The target is the cell division protein SepF, from the Terrabacteria group.

Target sequence: MADAGHRVPEVLVIVPTSFEEIPHVVQALREYKSVVLNLAAMSPDYTQRTIDFITGGTHAMDGNCERIGEGIFLFTPNCVRVSNQNQTSSV

Starting nanobody, numbered sequentially along the chain: QVQLQQSGGGLVQAGGSLRLSCAASGRTSDIKIVGWFRQAPGKEREFVGGIDLRDSGTTYADSVRGRFTISRDDAKATVYLQMNSLKPEDTAVYYCATVVDYYDGDEPVIELIWGQGTQVTVSS

Computed backbone of the complex, before any changes:
């Protein structure tokens, strides 16, 4: 029996260059994966559309969206708790 | 738990170089990605670059592409940001960050971990 190690939540890092890649992000969320989305390679016009599209899909699944920097977001499904500390140390 | 300890900042002349270190401790095998961010006074924190430790793939912000390089030393559980051809506009507090995932009992958890920050000052 390997509970935690066998069923570790999955985090994907996606760096899209085009909007056609964005449905894959929503599909990952439907599969209960979390996504770090890095929009640095997309044009500004598509960046806002992408955020709006995935935020809407995430909200529809009662998931979470957190901005972790300019153009970088963490999207998580509703079954995942997010912990975020601005401290630099932990015990 | 995972901690990130940063080092390597300081004062440097324009055109110079610095290497920042981001050393991980704790359950470091759960670390899959490391990102570098920076925040200049009065500005929003911005992405600088990142590395996916599973395939060593790197991504950089346009403002640093070609000048900054991210590398790794798995034996030391450390990721580096090599900054070359530094400009005064690179002056900022630099942070490394990661996302770890694990189960707390049956509850899946995603935890954002930040380094403590290191000041980089580039004089003209």
């Amino acid at each position: 029996m390997a509970d935690a190690g066998h069923r570790v939540p999955e985090v994907l890092v996606i760096v899209p260059t085009s909007f056609e890649e964005i449905p894959h992000v929503v599909q990952a969320l439907r599969e209960y994966k979390s996504v770090v989305l890095n929009l640095a390679a997309m044009s500004p016009d598509y960046t806002q559309r992408t955020i709006d599209f995935i935020t809407g899909g995430t909200h529809a699944m009662d998931g979470n969206c957190e901005r972790i920097g300019e153009g970088i977001f963490l999207f998580t499904p509703n079954c995942v708790r997010v912990s975020n500390q601005n401290q630099t140390s932990s015990v | 738990q995972v901690q990130l300890q940063q080092s390597g900042g300081g004062l440097v002349q324009a055109g110079g170089s610095l290497r920042l270190s981001c050393a991980a401790s704790g359950r470091t095998s759960d670390i899959k990605i490391v990102g570098w961010f920076r925040q200049a006074p009065g500005k929003e924190r911005e992405f600088v670059g990142g590395i996916d430790l599973r395939d060593s793939g790197t991504t950089y912000a346009d403002s640093v592409r070609g000048r900054f390089t991210i590398s790794r030393d798995d034996a030391k559980a450390t990721v580096y940001l090599q900054m070359n051809s530094l400009k005064p506009e690179d002056t900022a507090v630099y942070y490394c960050a990661t996302v770890v995932d694990y189960y707390d009992g049956d509850e899946p958890v995603i935890e954002l971990i930040w380094g403590q920050g290191t000041q980089v000052t580039v004089s003209s």

Binding was never measured, and every structure and outcome here comes from computational prediction.

## Candidate 1

Q: What does Asp52→Tyr do in the nanobody's CDR2?

A: It is predicted to impair binding. An aromatic ring replaces a small acid, but neither version has a reliable placement on SepF, so contacts cannot explain the result. The starting design remains the incumbent.

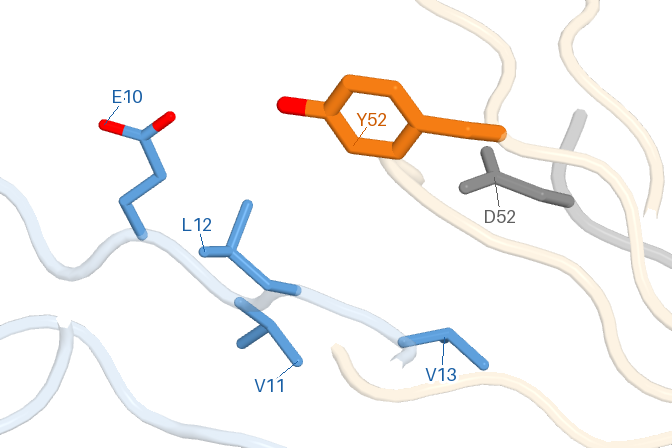
Asp52→Tyr near target Glu10 to Val13, with the old side chain gray, the new one orange and target residues blue. Only one of the repeated predictions is pictured each time, with dashes for its possible hydrogen bonds; the text goes by what most predictions agree on, which may be fewer bonds.

## Candidate 2

Q: How does Val99→Pro fare in CDR3?

A: This candidate is a poorer predicted binder and is dropped. Proline restricts the backbone and removes an amide hydrogen, which may matter, although the binding mode is uncertain before and after.

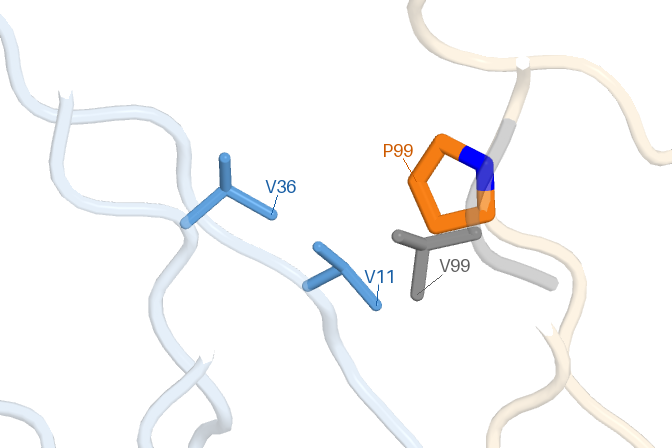
Val99→Pro, with target Val11 and Val36.

## Candidate 3

Q: What follows from Leu112→His, further along CDR3?

A: The nanobody is predicted to bind worse, so Leu112 stays. Histidine puts a polar ring in place of a hydrocarbon side chain, but there are no trustworthy contacts to compare.

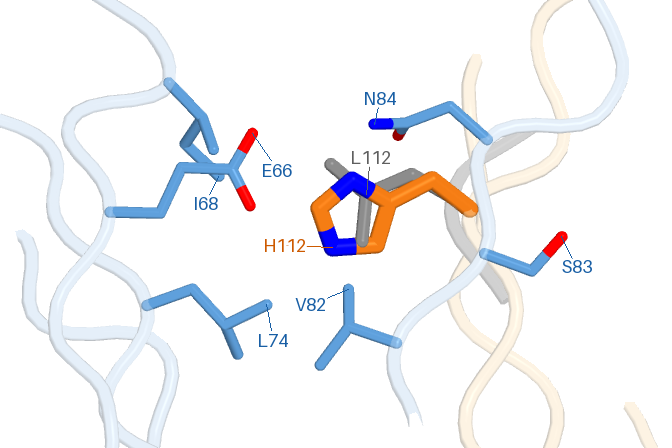
Leu112→His, with target Ile68, Leu74 and Asn84.

## Candidate 4

Q: And Leu112→Gln?

A: Predicted binding is again worse, and the edit is discarded. Glutamine offers a flexible chain ending in a polar amide, yet the model still cannot place the nanobody with confidence.

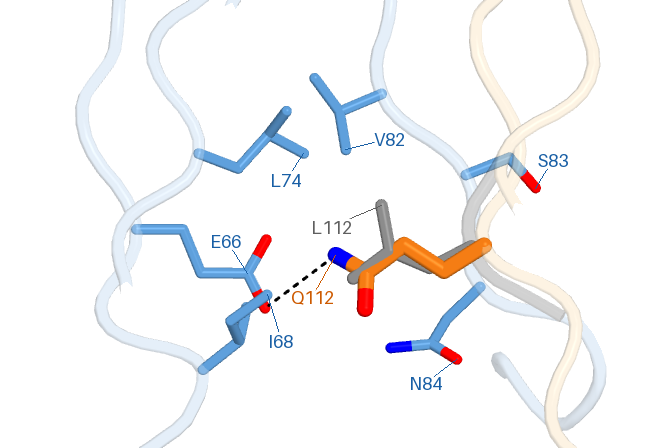
Leu112→Gln beside target Ile68, Leu74 and Asn84.

## Candidate 5

Q: What is the effect of Asp101→Lys in CDR3?

A: The charge reversal is predicted to impair binding, and Asp101 is retained. With both complexes uncertain, the loss cannot be traced to any particular pair of charges.

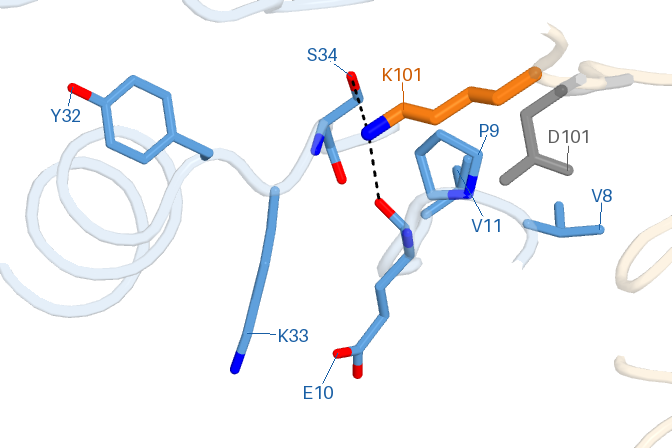
Asp101→Lys, with target Val8 to Val11 and Lys33.

## Candidate 6

Q: How does Val99→Trp compare with the incumbent?

A: It is a poorer predicted binder and is set aside. Tryptophan may be too bulky here, though no dependable structure is available to show crowding.

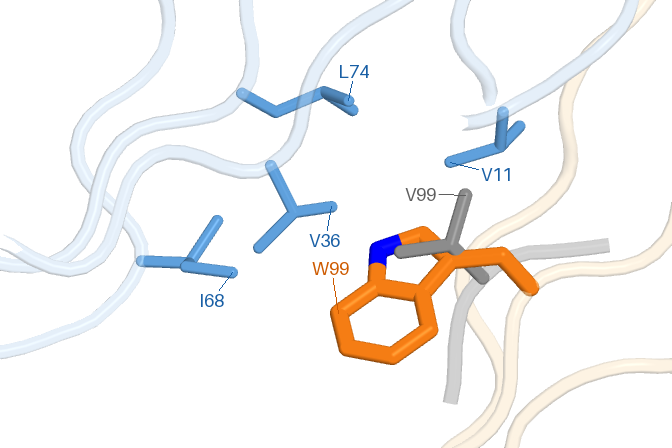
Val99→Trp, with target Val11, Val36, Ile68 and Leu74.

## Candidate 7

Q: What happens with Pro108→Val in CDR3?

A: The candidate is predicted to bind worse, so the proline stays. Valine could loosen a useful bend in the loop, but this is conjecture while the binding mode remains unresolved.

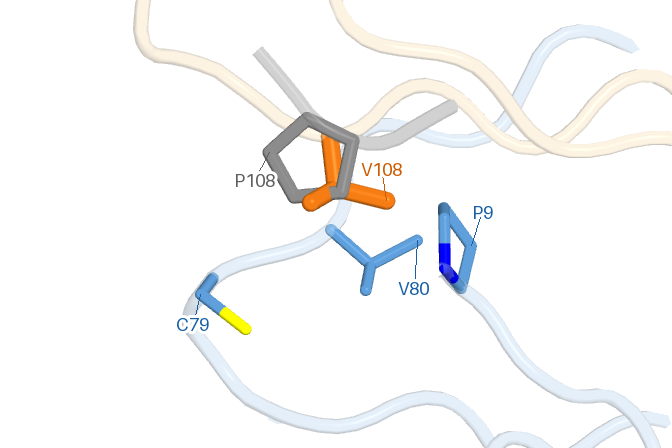
Pro108→Val near target Pro9, Cys79 and Val80.

## Candidate 8

Q: What does Leu112→Tyr do?

A: It is predicted to impair binding and is not kept. The large aromatic side chain leaves the nanobody's placement in doubt, so no contacts account for the decline.

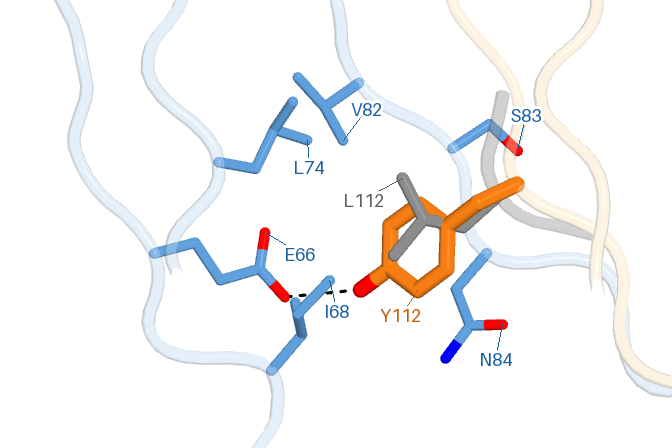
Leu112→Tyr, with target Ile68, Leu74 and Asn84.

## Candidate 9

Q: How does Leu112→Ile fare?

A: The modelled interface improves, and this candidate becomes the incumbent. A confident complex now appears. Binder Ile112 rests against target Ile68, Leu74 and Asn84, and its backbone hydrogen-bonds to that of target Ser83.

Leucine and isoleucine are equal in size and both nonpolar, so shape is the likely difference. Isoleucine branches at the beta carbon, which favors an extended backbone and may help CDR3 pair with the target's strand. Histidine, glutamine and tyrosine all lack that branch.

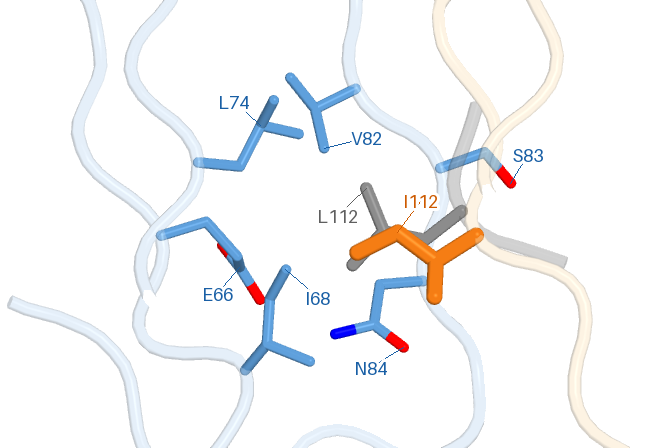
Leu112→Ile, with target Ile68, Leu74, Ser83 and Asn84.

## Candidate 10

Q: What follows from Ile112→Asn?

A: The nanobody is predicted to bind far worse, and Ile112 stays. The confident placement disappears. A short polar amide is probably a poor partner for target Ile68 and Leu74, and asparagine is also less inclined to form a strand.

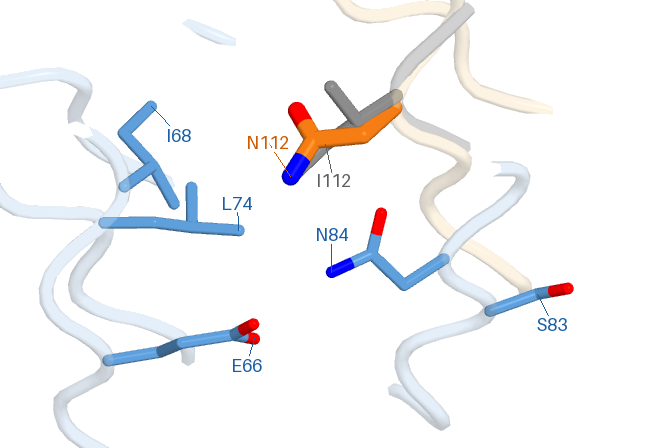
Ile112→Asn beside target Ile68, Leu74, Ser83 and Asn84.

## Candidate 11

Q: What is the effect of Tyr103→Pro in CDR3?

A: This is a much poorer predicted binder, and it is dropped. Binder Tyr103 lies against target Val8 and Pro9 and hydrogen-bonds to the backbone of target Arg7. With proline, the whole complex becomes uncertain. Its rigid ring may distort CDR3, besides having less reach toward this N-terminal stretch of SepF.

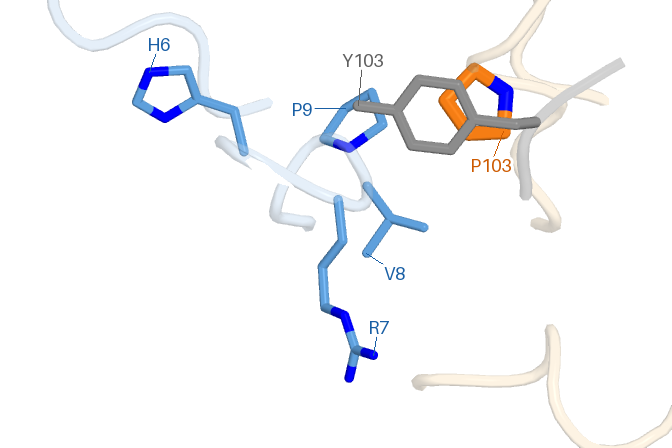
Tyr103→Pro, with target His6 to Pro9.

## Candidate 12

Q: What does Ile33→Leu do in CDR1?

A: It is predicted to improve binding and is carried forward. Binder Ile33 touches target Val13 and Val36, whereas Leu33 touches only Val13. Binder Val99 also loses its contact with target Val11. Both isomers are chemically suited to a patch of valines, and the contacts do not explain the gain.

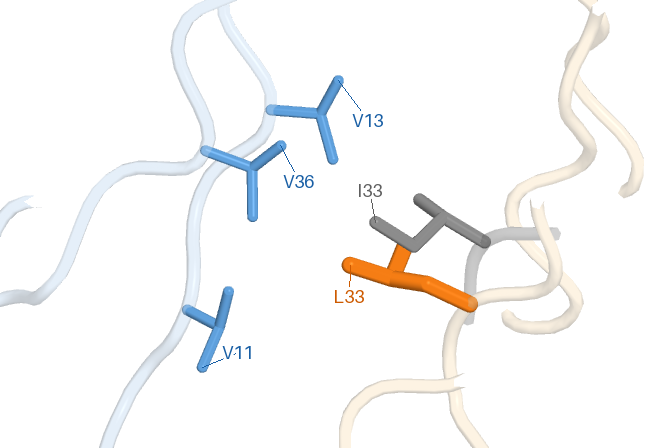
Ile33→Leu, with target Val11, Val13 and Val36.

## Candidate 13

Q: How does Tyr103→Phe compare with the incumbent?

A: Predicted binding is about the same, so the incumbent stands. In that design, binder Tyr103 leans on target Arg7 and hydrogen-bonds to the backbone of Arg7 and Val8. Phenylalanine lacks the hydroxyl and loses those bonds, but lies along target His6, Arg7 and Val8. The hydrogen bonds appear dispensable, perhaps because packing compensates.

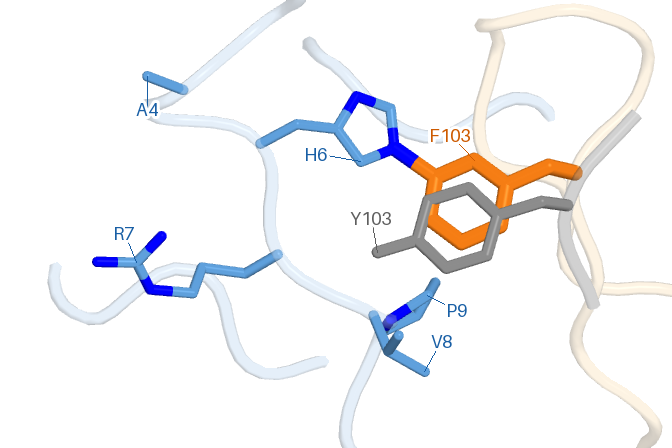
Tyr103→Phe beside target His6, Arg7 and Val8.

## Candidate 14

Q: What happens with Glu111→Asp in CDR3?

A: Predicted binding is essentially unchanged, and Glu111 is retained. The glutamate contacts target Ser83 and hydrogen-bonds to target Gln85, while the shorter aspartate only grazes Ser83. Those side-chain interactions seem to contribute little.

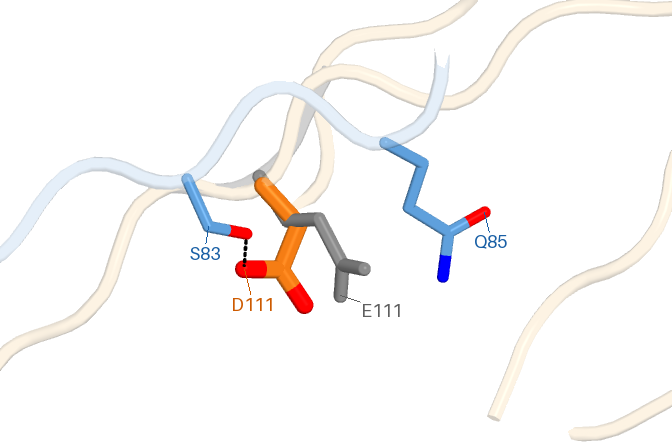
Glu111→Asp, with target Ser83 and Gln85.

## Candidate 15

Q: What follows from Tyr103→Leu?

A: The candidate is a better predicted binder and becomes the incumbent. Binder Leu103 gives up tyrosine's hydrogen bonds and sits against target Arg7 and Val8. Elsewhere, binder Leu33 gains contact with target Val36, binder Asp101 with target Val8, and binder Ile110 with target Leu74.

Since phenylalanine makes no real difference, removing the hydroxyl is unlikely to be the whole reason. A smaller nonpolar side chain, free of proline's backbone constraint, may let the loops settle closer to SepF.

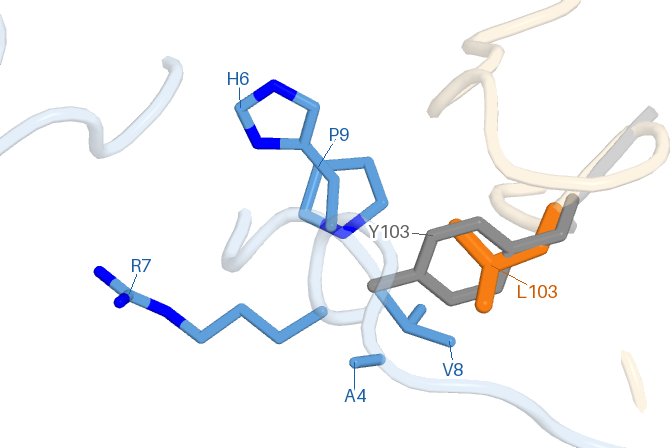
Tyr103→Leu, with target His6 to Pro9.

## Candidate 16

Q: What does Ile110→Thr do in CDR3?

A: The modelled interface deteriorates sharply, so Ile110 stays. The isoleucine nestles among target Pro9, Val11, Leu74 and Val80, while its backbone pairs with target Arg81 and Ser83. Threonine keeps that pairing and the Leu74 contact, adding a hydrogen bond to target Ser34 and contact with target Thr76, but loses Pro9, Val11 and Val80.

Other contacts shift too. Binder Leu33, Val99 and Asp101 gain interactions with target Val11, while binder Leu33, Phe37 and Asp101 part from target Val36, Ile68 and Val8, respectively. Threonine is also beta-branched, so the likely cost is placing a smaller, polar group in a hydrophobic pocket.

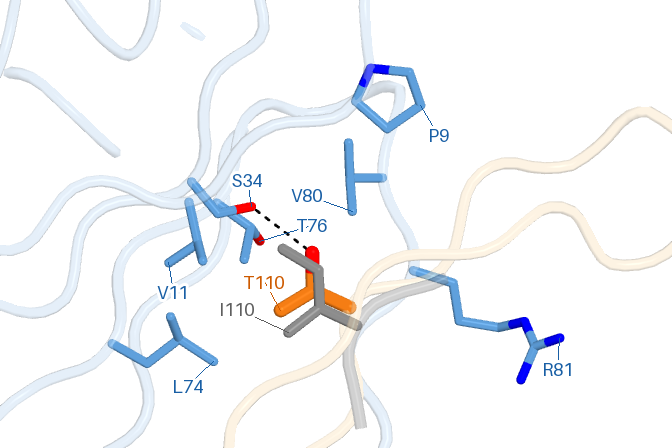
Ile110→Thr among target Pro9, Val11, Ser34, Leu74 and Val80.

## Candidate 17

Q: How does Val99→Leu fare?

A: The nanobody is predicted to bind better, and the edit is kept. Binder Val99 only brushes target Val36, whereas the longer Leu99 reaches target Val11. The gain comes despite lost packing between binder Glu111 and target Ser83, and between binder Ile112 and target Leu74. Leucine plausibly adds nonpolar reach without tryptophan's bulk or proline's rigidity, although those were tried only in the starting design.

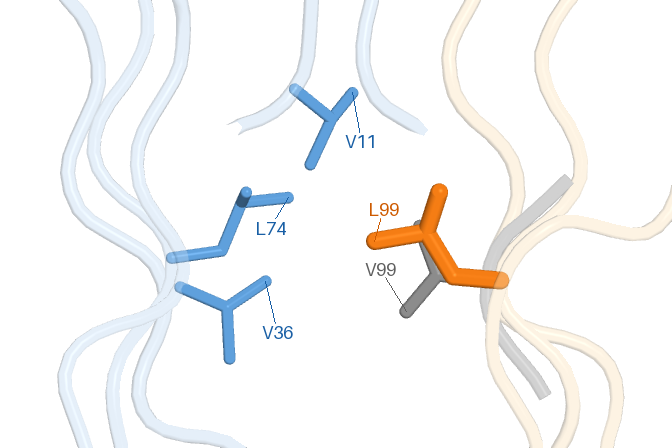
Val99→Leu, with target Val11, Val36 and Leu74.

## The resulting design

The best design carries Ile33→Leu/Val99→Leu/Tyr103→Leu/Leu112→Ile. It is predicted to bind far better than the start, with a confidently modelled interface.

Final sequence: QVQLQQSGGGLVQAGGSLRLSCAASGRTSDIKLVGWFRQAPGKEREFVGGIDLRDSGTTYADSVRGRFTISRDDAKATVYLQMNSLKPEDTAVYYCATLVDYLDGDEPVIEIIWGQGTQVTVSS

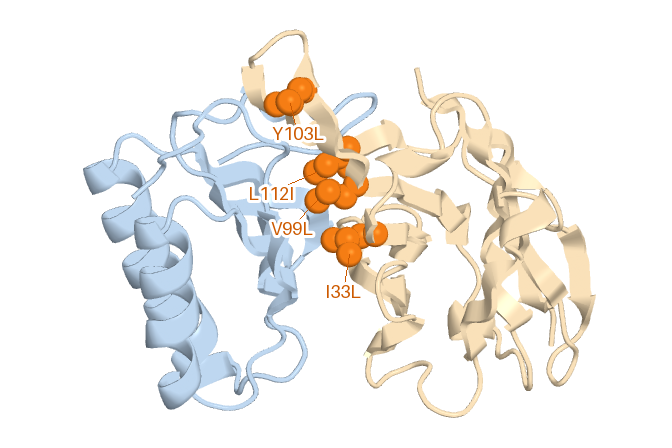
The whole final complex, with SepF pale blue, the nanobody pale orange and side chains that differ from the start as orange spheres.

## What SepF wants from a binder

The predictions favor an extended CDR3 in which binder Pro108, Ile110 and Ile112 form backbone hydrogen bonds with target Arg81, Ser83 and Gln85. Isoleucine is preferred at binder position 110, against target Pro9, Leu74 and Val80, and at position 112, against target Ile68 and Asn84.

Around this core, the predictions favor medium-sized aliphatic side chains: binder Leu33 on target Val13 and Val36, binder Leu99 on target Val11, and binder Leu103 on target His6 to Val8. Binder position 111 accepts either acid.

Some modelled contacts remain untested by edits. Framework Phe37, Phe47 and Trp114 together cover target Ile68 and Ile72. Binder Asp104 and Glu107 form salt bridges with target Arg81, and binder Glu44 with target Arg67, while binder Glu46 sits near the like charge of target Glu70.

The predictions argue most strongly against threonine at binder position 110, asparagine at 112 and proline at 103. With less structural certainty, they also disfavor histidine, glutamine or tyrosine at 112, proline or tryptophan at 99, tyrosine at 52, lysine at 101 and valine at 108. Overall, they favor well-fitted nonpolar side chains over extra side-chain hydrogen bonds.